Student: The target is a Cro/C1-type HTH DNA-binding domain-containing protein from Negativicutes, possibly just one domain of it: MHVEKTATWGGECMTNTVELEIAIIRAGLRKKQVAEALGITKEGLRLKMNNKTEFTASEIATLYKLLNLNFESQQKIFFTQSVE

The starting binder is this nanobody: QVQLVESGGGLVQAGGSLRLSCAASGFTIINSTKRWYRQAPGKEREWVAAITAIDGSTYYADSVKGRFTISRDNAKNTVYLQMNSLKPEDTAVYYCNVERSVSGTYYEAYWGQGTQVTVSA

Predicted structure:
């Protein structure tokens, strides 16, 4: 049986919205430029940053590189939530 | 002492080319994402291009895509910006930037003094 769990809060991958915004500002980028680098719309980025939809693994890898995230920053921004 | 020094700016006519250099000393930039920014008079600083440390992937602002190329020479601790098909709207002071990871999630940002690029119509 399929049990509805939205990707927003019951899924494995979550984004710390505030910490991601801080990283974007630190890199001197606008959200539009981040969206361009990911190949998505600015609205699509807004939804992903607010946990309405998930970033793909490829998008997360691009953010690691574009934003120059060290390991600690990666863990602080992108985290998994246990569903036990 | 960490320094970034940009060079290669100047006056050029529209359609021309310039190559900017940013040489780093006192800190190896091999393991940092290297970035170019620009600031025109009365405008906010804007990002132009980046080259990543790991695989050398390049990223560009839409306004410069296809005209500008970022590259690096790790042996010279230097990052470059090749600017082709220059337009008057490219007129700005160009800055290079790197960040050094200090501890945890804390970074120090380093900026050069900037080099002026002026593109006449």
């Amino acid at each position: 049986m399929h049990v509805e769990k939205t990707a927003t809060w019951g899924g494995e991958c979550m984004t710390n919205t505030v910490e991601l915004e801080i990283a974007i500002i630190r890199a001197g980028l606008r959200k539009k430029q981040v969206a361009e680098a990911l190949g998505i719309t600015k609205e699509g980025l807004r939804l992903k940053m607010n946990n309405k939809t998930e970033f793909t693994a490829s998008e997360i890898a691009t953010l690691y590189k574009l934003l120059n995230l060290n390991f600690e920053s990666q863990q602080k921004i992108f985290f998994t939530q246990s569903v036990e | 002492q960490v320094q970034l020094v940009e060079s290669g700016g100047g006056l050029v006519q529209a359609g021309g080319s310039l190559r900017l250099s940013c040489a780093a000393s006192g800190f190896t930039i091999i393991n940092s994402t290297k970035r170019w920014y620009r600031q025109a008079p009365g405008k906010e600083r804007e990002w132009v291009a980046a080259i990543t440390a790991i695989d050398g992937s390049t990223y560009y602002a839409d306004s410069v895509k296809g005209r500008f190329t970022i590259s690096r020479d790790n042996a010279k601790n230097t990052v470059y910006l090749q600017m082709n098909s220059l337009k008057p709207e490219d007129t700005a002071v160009y800055y290079c930037n790197v960040e050094r990871s200090v501890s945890g999630t804390y970074y120090e940002a380093y900026w050069g003094q900037g080099t002026q690029v002026t593109v006449s119509a």

Where do they meet?

Tutor: The structures and outcomes here are all computed, and none is an experimental measurement. Numbering runs sequentially along each chain, with no antibody scheme. The nanobody's framework lies against the target from Ala27 to Glu36. Among its binding loops, CDR1 and CDR2 meet a helix end and loop around target Lys65, Leu66 and Asn68, while CDR3 reaches target Arg26, Asn70 and Ser73.

Student: With that as the baseline, what comes of Gly104 to Arg plus Tyr107 to Met?

Tutor: Predicted affinity falls. In the baseline, the Gly104 backbone hydrogen-bonds to target Asn70, and Tyr107 rests against target Arg26 while bonding to Asn68, Asn70 and Ser73. Methionine lacks the ring and hydroxyl, which may matter, but this design cannot be placed reliably and either swap could be responsible.

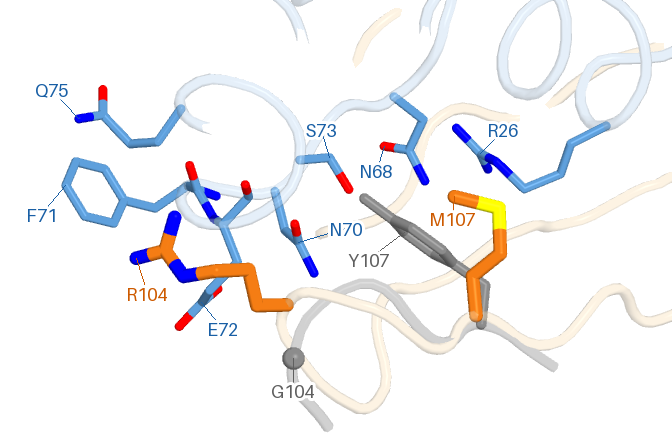
Tyr107 to Met and Gly104 to Arg are overlaid on the earlier pose near target Arg26 and Asn70, with old side chains gray, new ones orange and target residues blue. Here and below, any dashes link polar atoms that lie close in one sampled model; the discussion ignores those that don't recur across predictions.

Student: What about Thr33 to Leu with Thr105 to Ile?

Tutor: The calculation disfavors it. Thr33 hydrogen-bonds to target Asn68 and the Lys65 backbone, and Thr105 lies against target Glu72 and Ser73. The new contacts are uncertain, though purely hydrocarbon side chains may suit these polar surroundings poorly.

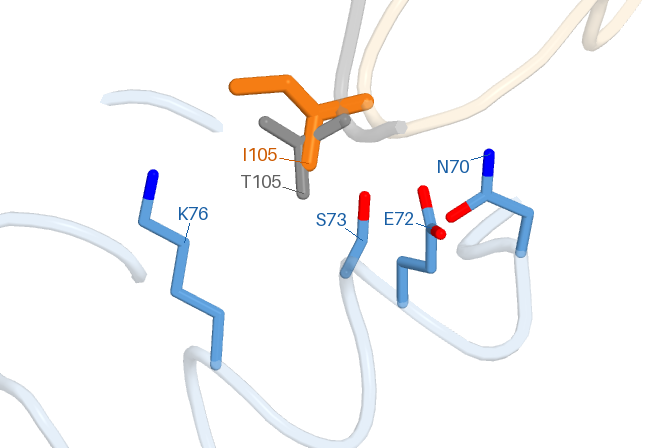
Thr105 to Ile is shown beside target Glu72 and Ser73.

Student: And Arg35 to Phe alone?

Tutor: That is disfavored too. Arg35 sits near the like charge of target Arg26, but it also touches target Ala27 and hydrogen-bonds to the Leu66 backbone. No dependable pose emerges for phenylalanine; perhaps its rigid, nonpolar ring costs more than removing the repulsion saves.

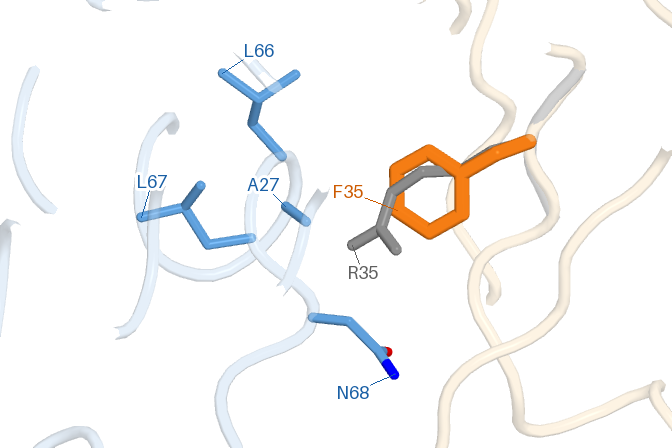
Arg35 to Phe is overlaid on the earlier pose near target Ala27 and Leu66.

Student: How does Thr52 to Ser with Arg100 to Lys fare?

Tutor: Predicted affinity rises sharply, and this becomes the baseline. Ser52 touches target Lys65 as threonine does, and neither residue at 100 keeps a steady target contact. Elsewhere, binder Asp55 and Tyr59 now close against Lys65 and Glu99 gains a backbone hydrogen bond with target Asn68, while Thr33 loses its backbone-mediated bonds. The smaller serine may let its neighbors settle around the lysine, but the swaps cannot be credited separately.

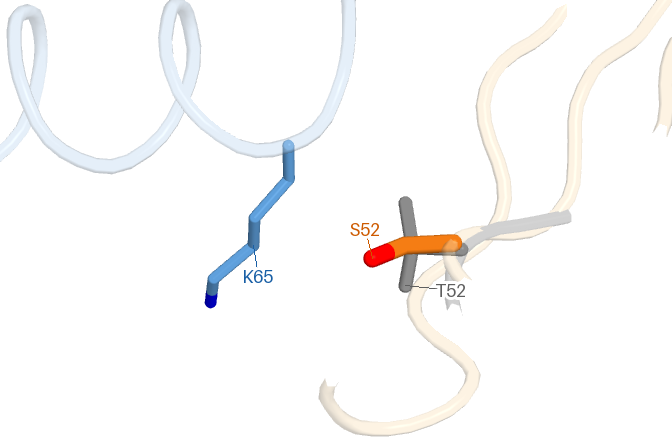
Thr52 to Ser is shown beside target Lys65.

Student: What follows from Ser57 to Ile and Ser101 to Ala?

Tutor: A large fall in predicted affinity. Ser57 only grazes target Lys65, whereas Ser101 hydrogen-bonds to target Asn70. Losing that hydroxyl is a plausible cause, although without a trustworthy pose the bulkier isoleucine remains a suspect too.

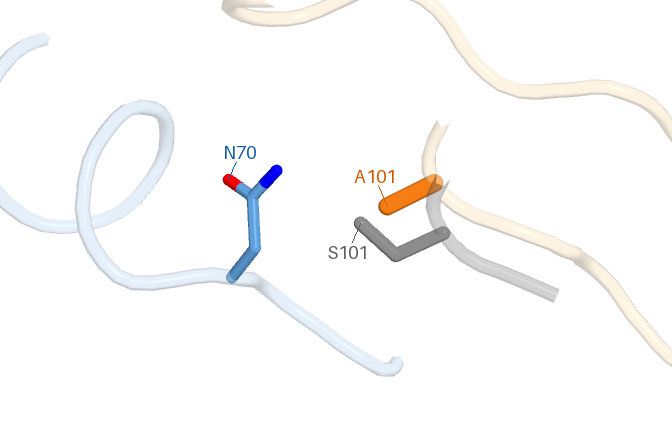
Ser101 to Ala appears next to target Asn70.

Student: What does Thr33 to Gln do?

Tutor: It is favored by the calculation and joins the baseline. Threonine hydrogen-bonds to target Asn68; glutamine still leans on that residue but bonds to the backbone of target Lys65 and Leu66 instead. Its longer side chain probably reaches carbonyls left exposed at the helix end. Binder Ile54 also gains contact with target Tyr64, while Arg35 gives up its bond to Leu66.

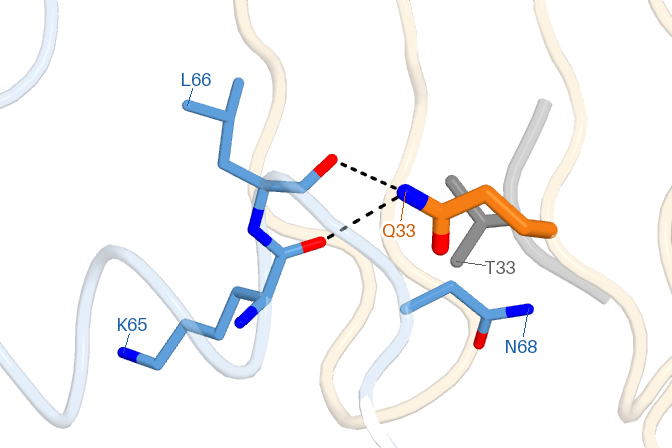
Thr33 to Gln is shown with target Lys65, Leu66 and Asn68.

Student: And Ser52 to Ile together with Gly104 to Ser?

Tutor: The pair is strongly disfavored. The baseline has Ser52 against target Lys65 and the Gly104 backbone bonded to target Asn70, but the new arrangement is unresolved. Isoleucine might crowd the lysine, or serine might restrict a turn that glycine allows.

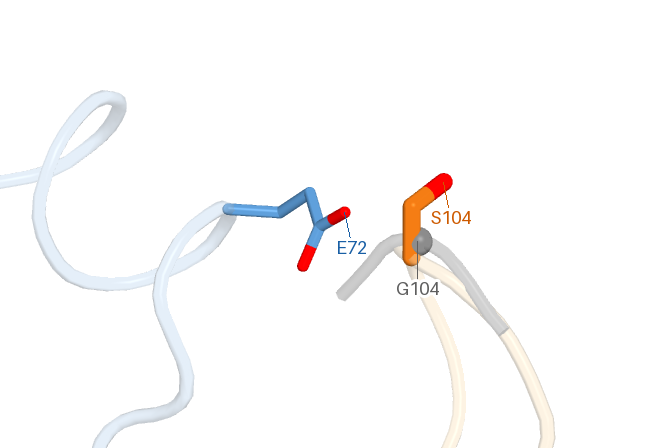
Gly104 to Ser is overlaid on the earlier pose near target Glu72.

Student: How about Ser57 to Trp with Tyr107 to Gln?

Tutor: Predicted affinity drops steeply. Tyr107 lies against target Arg26, Asn68 and Asn70, and glutamine, though able to hydrogen-bond, offers no comparable flat surface. Tryptophan also adds bulk near target Lys65. With no reliable placement, either explanation is tentative.

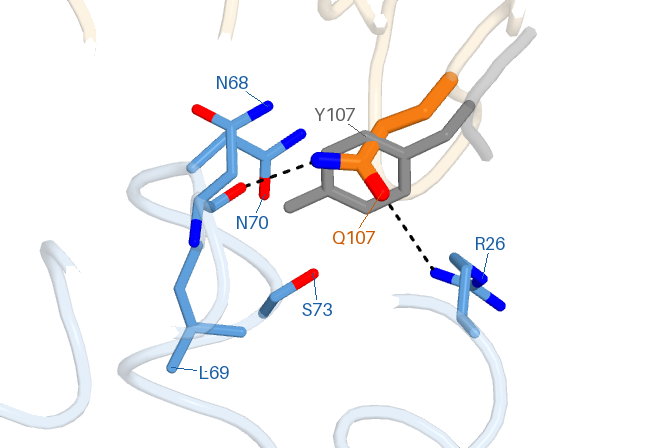
Tyr107 to Gln appears among target Arg26, Asn68, Asn70 and Ser73.

Student: What if the only swap is Tyr107 to Thr?

Tutor: The calculation heavily disfavors it. Threonine keeps no stable contact, so the tyrosine's packing and its hydrogen bonds to target Asn68, Asn70 and Ser73 all go. Binder Glu99 also stops packing against target Arg26, and Ile54 leaves target Tyr64. This isolates position 107, and suggests that a hydroxyl is of little use there without the ring's reach.

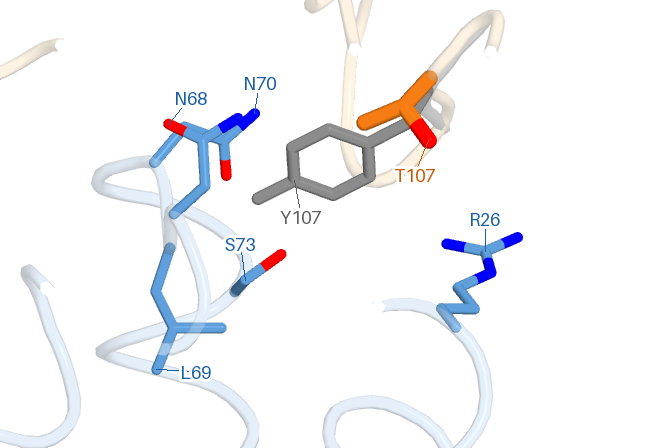
Tyr107 to Thr is shown with target Arg26, Asn68, Asn70 and Ser73.

Student: And Ile54 to Glu?

Tutor: Predicted affinity falls a long way. Ile54 rests against target Tyr64 and Lys65. A nearby lysine might seem to invite an acid, but this spot probably needs nonpolar contact with the ring and the lysine's carbon chain. That is an inference, since the glutamate design has no settled pose.

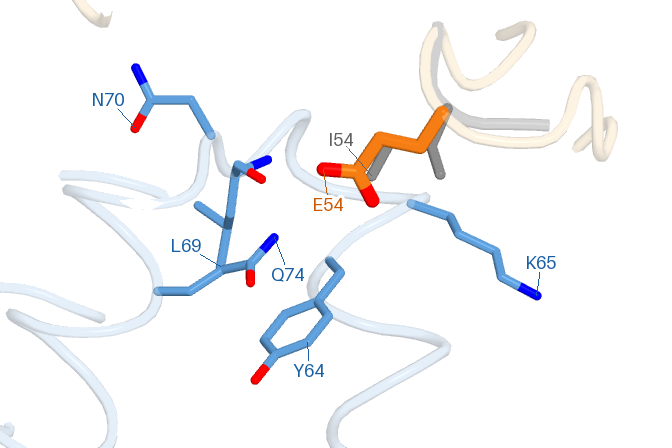
Ile54 to Glu is overlaid on the earlier pose near target Tyr64 and Lys65.

Student: What happens with binder Gln33 to Thr plus Gly104 to Ser?

Tutor: It is strongly disfavored. Thr33 bonds to target Asn68 again, giving up the backbone of target Lys65 and Leu66, and Ile54 loses target Tyr64. Ser104 keeps the backbone bond to target Asn70. Undoing the glutamine likely explains part of the fall, though serine may add a cost of its own.

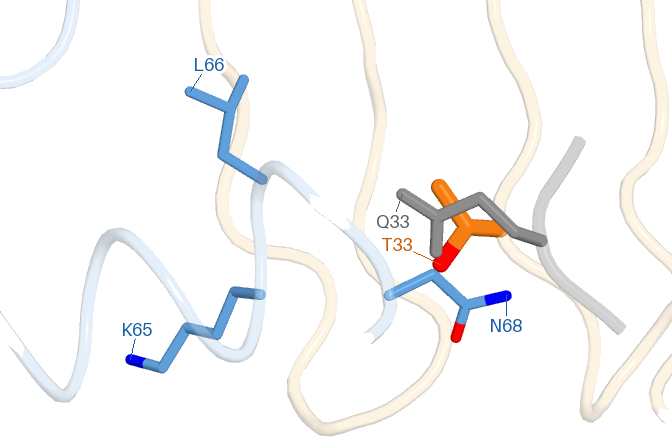
Binder Gln33 to Thr appears beside target Lys65, Leu66 and Asn68.

Student: How do Ser52 to Arg and Ser101 to Ile do?

Tutor: Predicted affinity is much lower. The serines contact target Lys65 and Asn70 respectively, and their replacements cannot be positioned with confidence. Arginine would bring bulk and positive charge toward the lysine, while isoleucine's side chain cannot hydrogen-bond, so both could contribute.

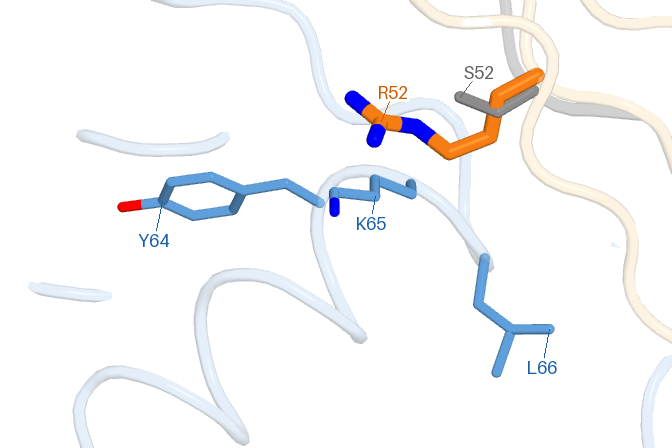
Ser52 to Arg is overlaid on the earlier pose near target Tyr64, Lys65 and Leu66.

Student: And Ser101 to Asp with Tyr107 to Leu?

Tutor: The calculation disfavors this by a wide margin. The hydrogen bonds from both positions vanish, leaving Asp101 just brushing target Asn70 and Leu107 scarcely reaching target Asn68. Binder Glu99 also loses its salt bridge to target Arg26, so CDR3 appears to loosen more broadly.

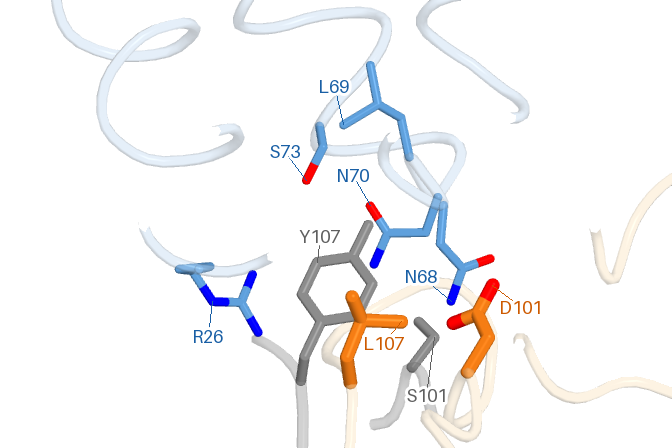
Tyr107 to Leu and Ser101 to Asp are shown with target Arg26, Asn68 and Asn70.

Student: What about Tyr59 to Ser and Ser101 to Gly?

Tutor: Predicted affinity falls sharply. Tyr59 covers target Lys65 and Leu66, whereas serine only skims Leu66, and Gly101 loses the hydrogen bond to target Asn70. Binder Asp55 also stops packing against Lys65. Shrinking both side chains probably leaves too little contact.

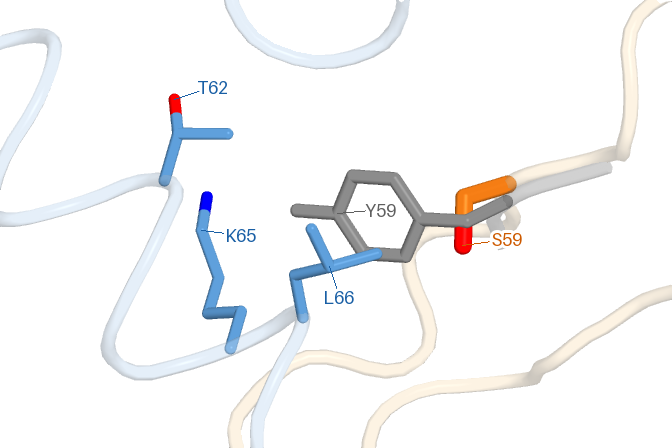
Tyr59 to Ser appears with target Thr62, Lys65 and Leu66.

Student: Where do Ala53 to Ser and Ser57 to Gln lead?

Tutor: To a design the calculation disfavors. Before and after, position 53 hardly meets target Asn68 and position 57 hardly meets target Lys65. Binder Ile54 loses its contact with Lys65, but otherwise the contacts explain little.

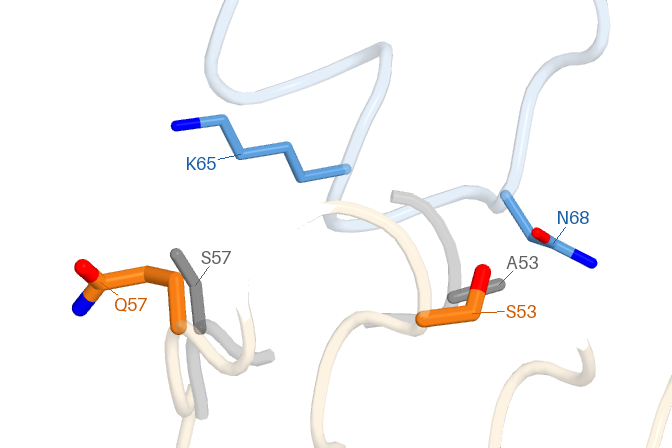
Ala53 to Ser and Ser57 to Gln are shown near target Lys65 and Asn68.

Student: And Tyr59 to Leu with Tyr106 to Gly?

Tutor: Predicted affinity rises, and both swaps enter the baseline. Leu59 keeps contact with target Lys65 but not Leu66, and Gly106 grazes target Asn70 where the tyrosine has no steady partner. In the framework, Glu46 gains a salt bridge and Glu44 a backbone hydrogen bond with target Arg30. Against that, binder Gln33 loses its bond to Leu66, Tyr107 a bond to Asn70, and Ile54 its packing on Lys65. The binder may be seated a little differently, but neither swap can take the credit alone.

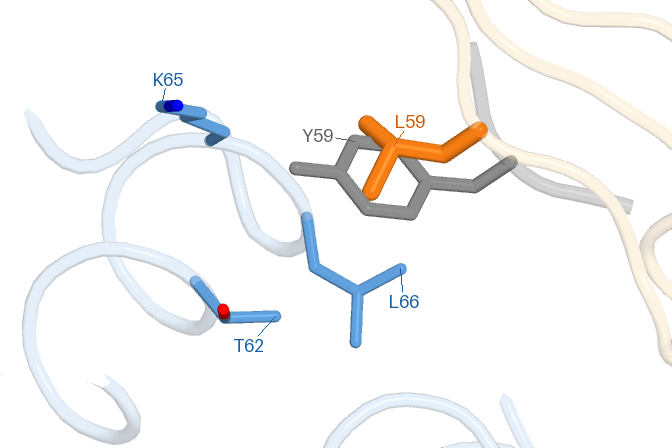
Tyr59 to Leu is shown with target Thr62, Lys65 and Leu66.

Student: What do Ala53 to His and Ser101 to Thr give?

Tutor: Lower predicted affinity. Thr101 touches target Asn70 without serine's hydrogen bond, and His53 stays marginal at target Asn68. Binder Ser52 and Asp55 lose their packing against target Lys65, despite gains elsewhere. Threonine's extra methyl may misdirect its hydroxyl, though histidine could also disturb CDR2.

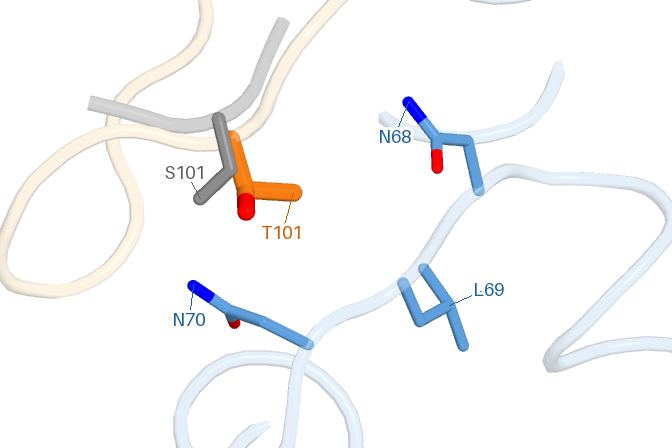
Ser101 to Thr appears beside target Asn68, Leu69 and Asn70.

Student: How about Asp55 to Gly plus Glu99 to Gln?

Tutor: That is heavily disfavored. Asp55 forms a salt bridge with target Lys65, and Glu99 forms one with target Arg26 while hydrogen-bonding to Asn68. The new geometry is uncertain, but removing the negative charges that face those basic residues is a likely cause.

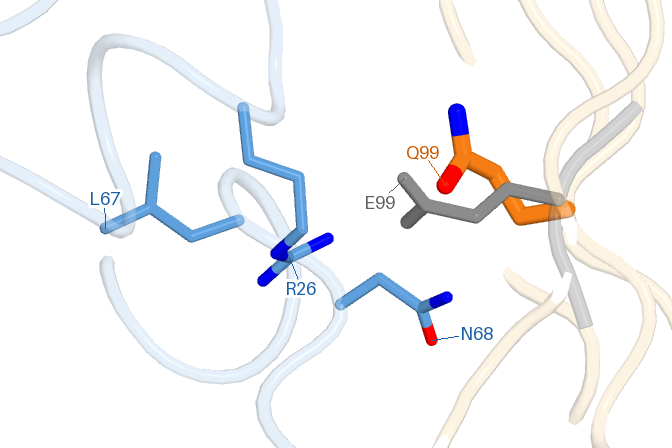
Glu99 to Gln is overlaid on the earlier pose near target Arg26 and Asn68.

Student: And Arg35 to Gln with Asp55 to Phe?

Tutor: Predicted affinity falls steeply. Arg35 touches target Ala27 close to Arg26, and glutamine would remove that charge repulsion, but phenylalanine cannot replace the salt bridge to target Lys65. No convincing pose emerges, and the share of each swap is unknown.

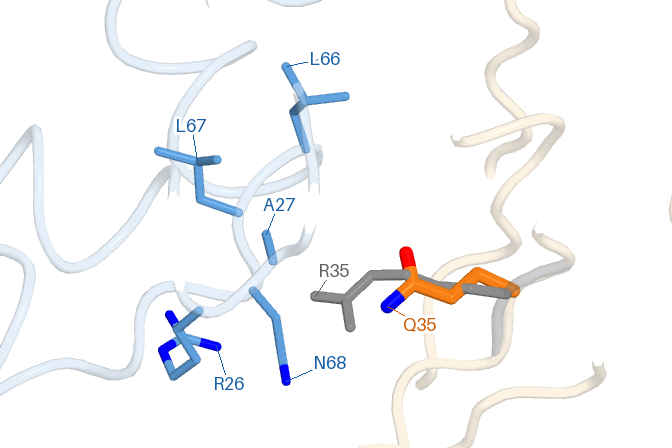
Arg35 to Gln is overlaid on the earlier pose near target Arg26, Ala27 and Leu66.

Student: Which design comes out best overall?

Tutor: The one carrying Thr33 to Gln, Thr52 to Ser, Tyr59 to Leu, Arg100 to Lys and Tyr106 to Gly. The calculation strongly favors it over the start and models its interface with confidence. Its sequence is: QVQLVESGGGLVQAGGSLRLSCAASGFTIINSQKRWYRQAPGKEREWVAAISAIDGSTLYADSVKGRFTISRDNAKNTVYLQMNSLKPEDTAVYYCNVEKSVSGTGYEAYWGQGTQVTVSA

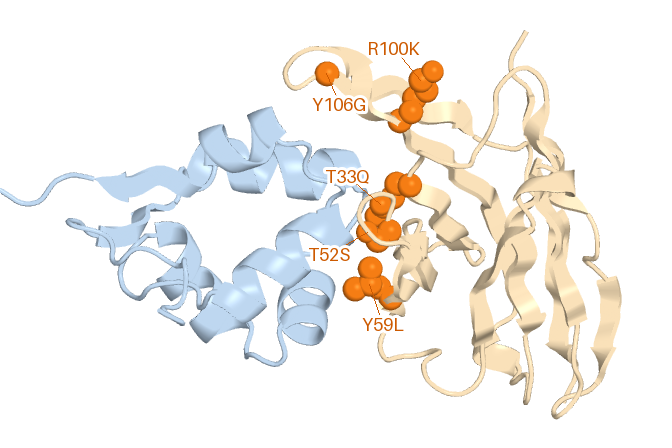
The whole final complex has the target in pale blue and the binder in pale orange, with side chains that differ from the start as orange spheres.

Student: So what does this target want from a binder?

Tutor: In CDR3, the predictions favor tyrosine at 107, spanning target Arg26 and the stretch from Asn68 to Ser73. They also favor small residues bonding to target Asn70, namely Ser101 and Gly104, and an acid at 99 facing Arg26, although the evidence for those positions comes from paired swaps.

Around target Lys65, they favor glutamine at binder position 33 to reach the backbone, a small serine at 52, an acid at 55 and a side chain large enough to pack at 59, with nonpolar Ile54 against target Tyr64. The framework completes the modelled interface, with Tyr37 at target Ala27 and Gly28, Trp47 on target Leu29, and Glu46 paired with target Arg30.

The predictions argue against shortening Tyr107, putting an acid at 54 or replacing Arg35 with phenylalanine. Less directly, they discourage adding bulk at 52, 53 or 57, giving up the Ser101 hydrogen bond, and neutralizing the acids at 55 and 99.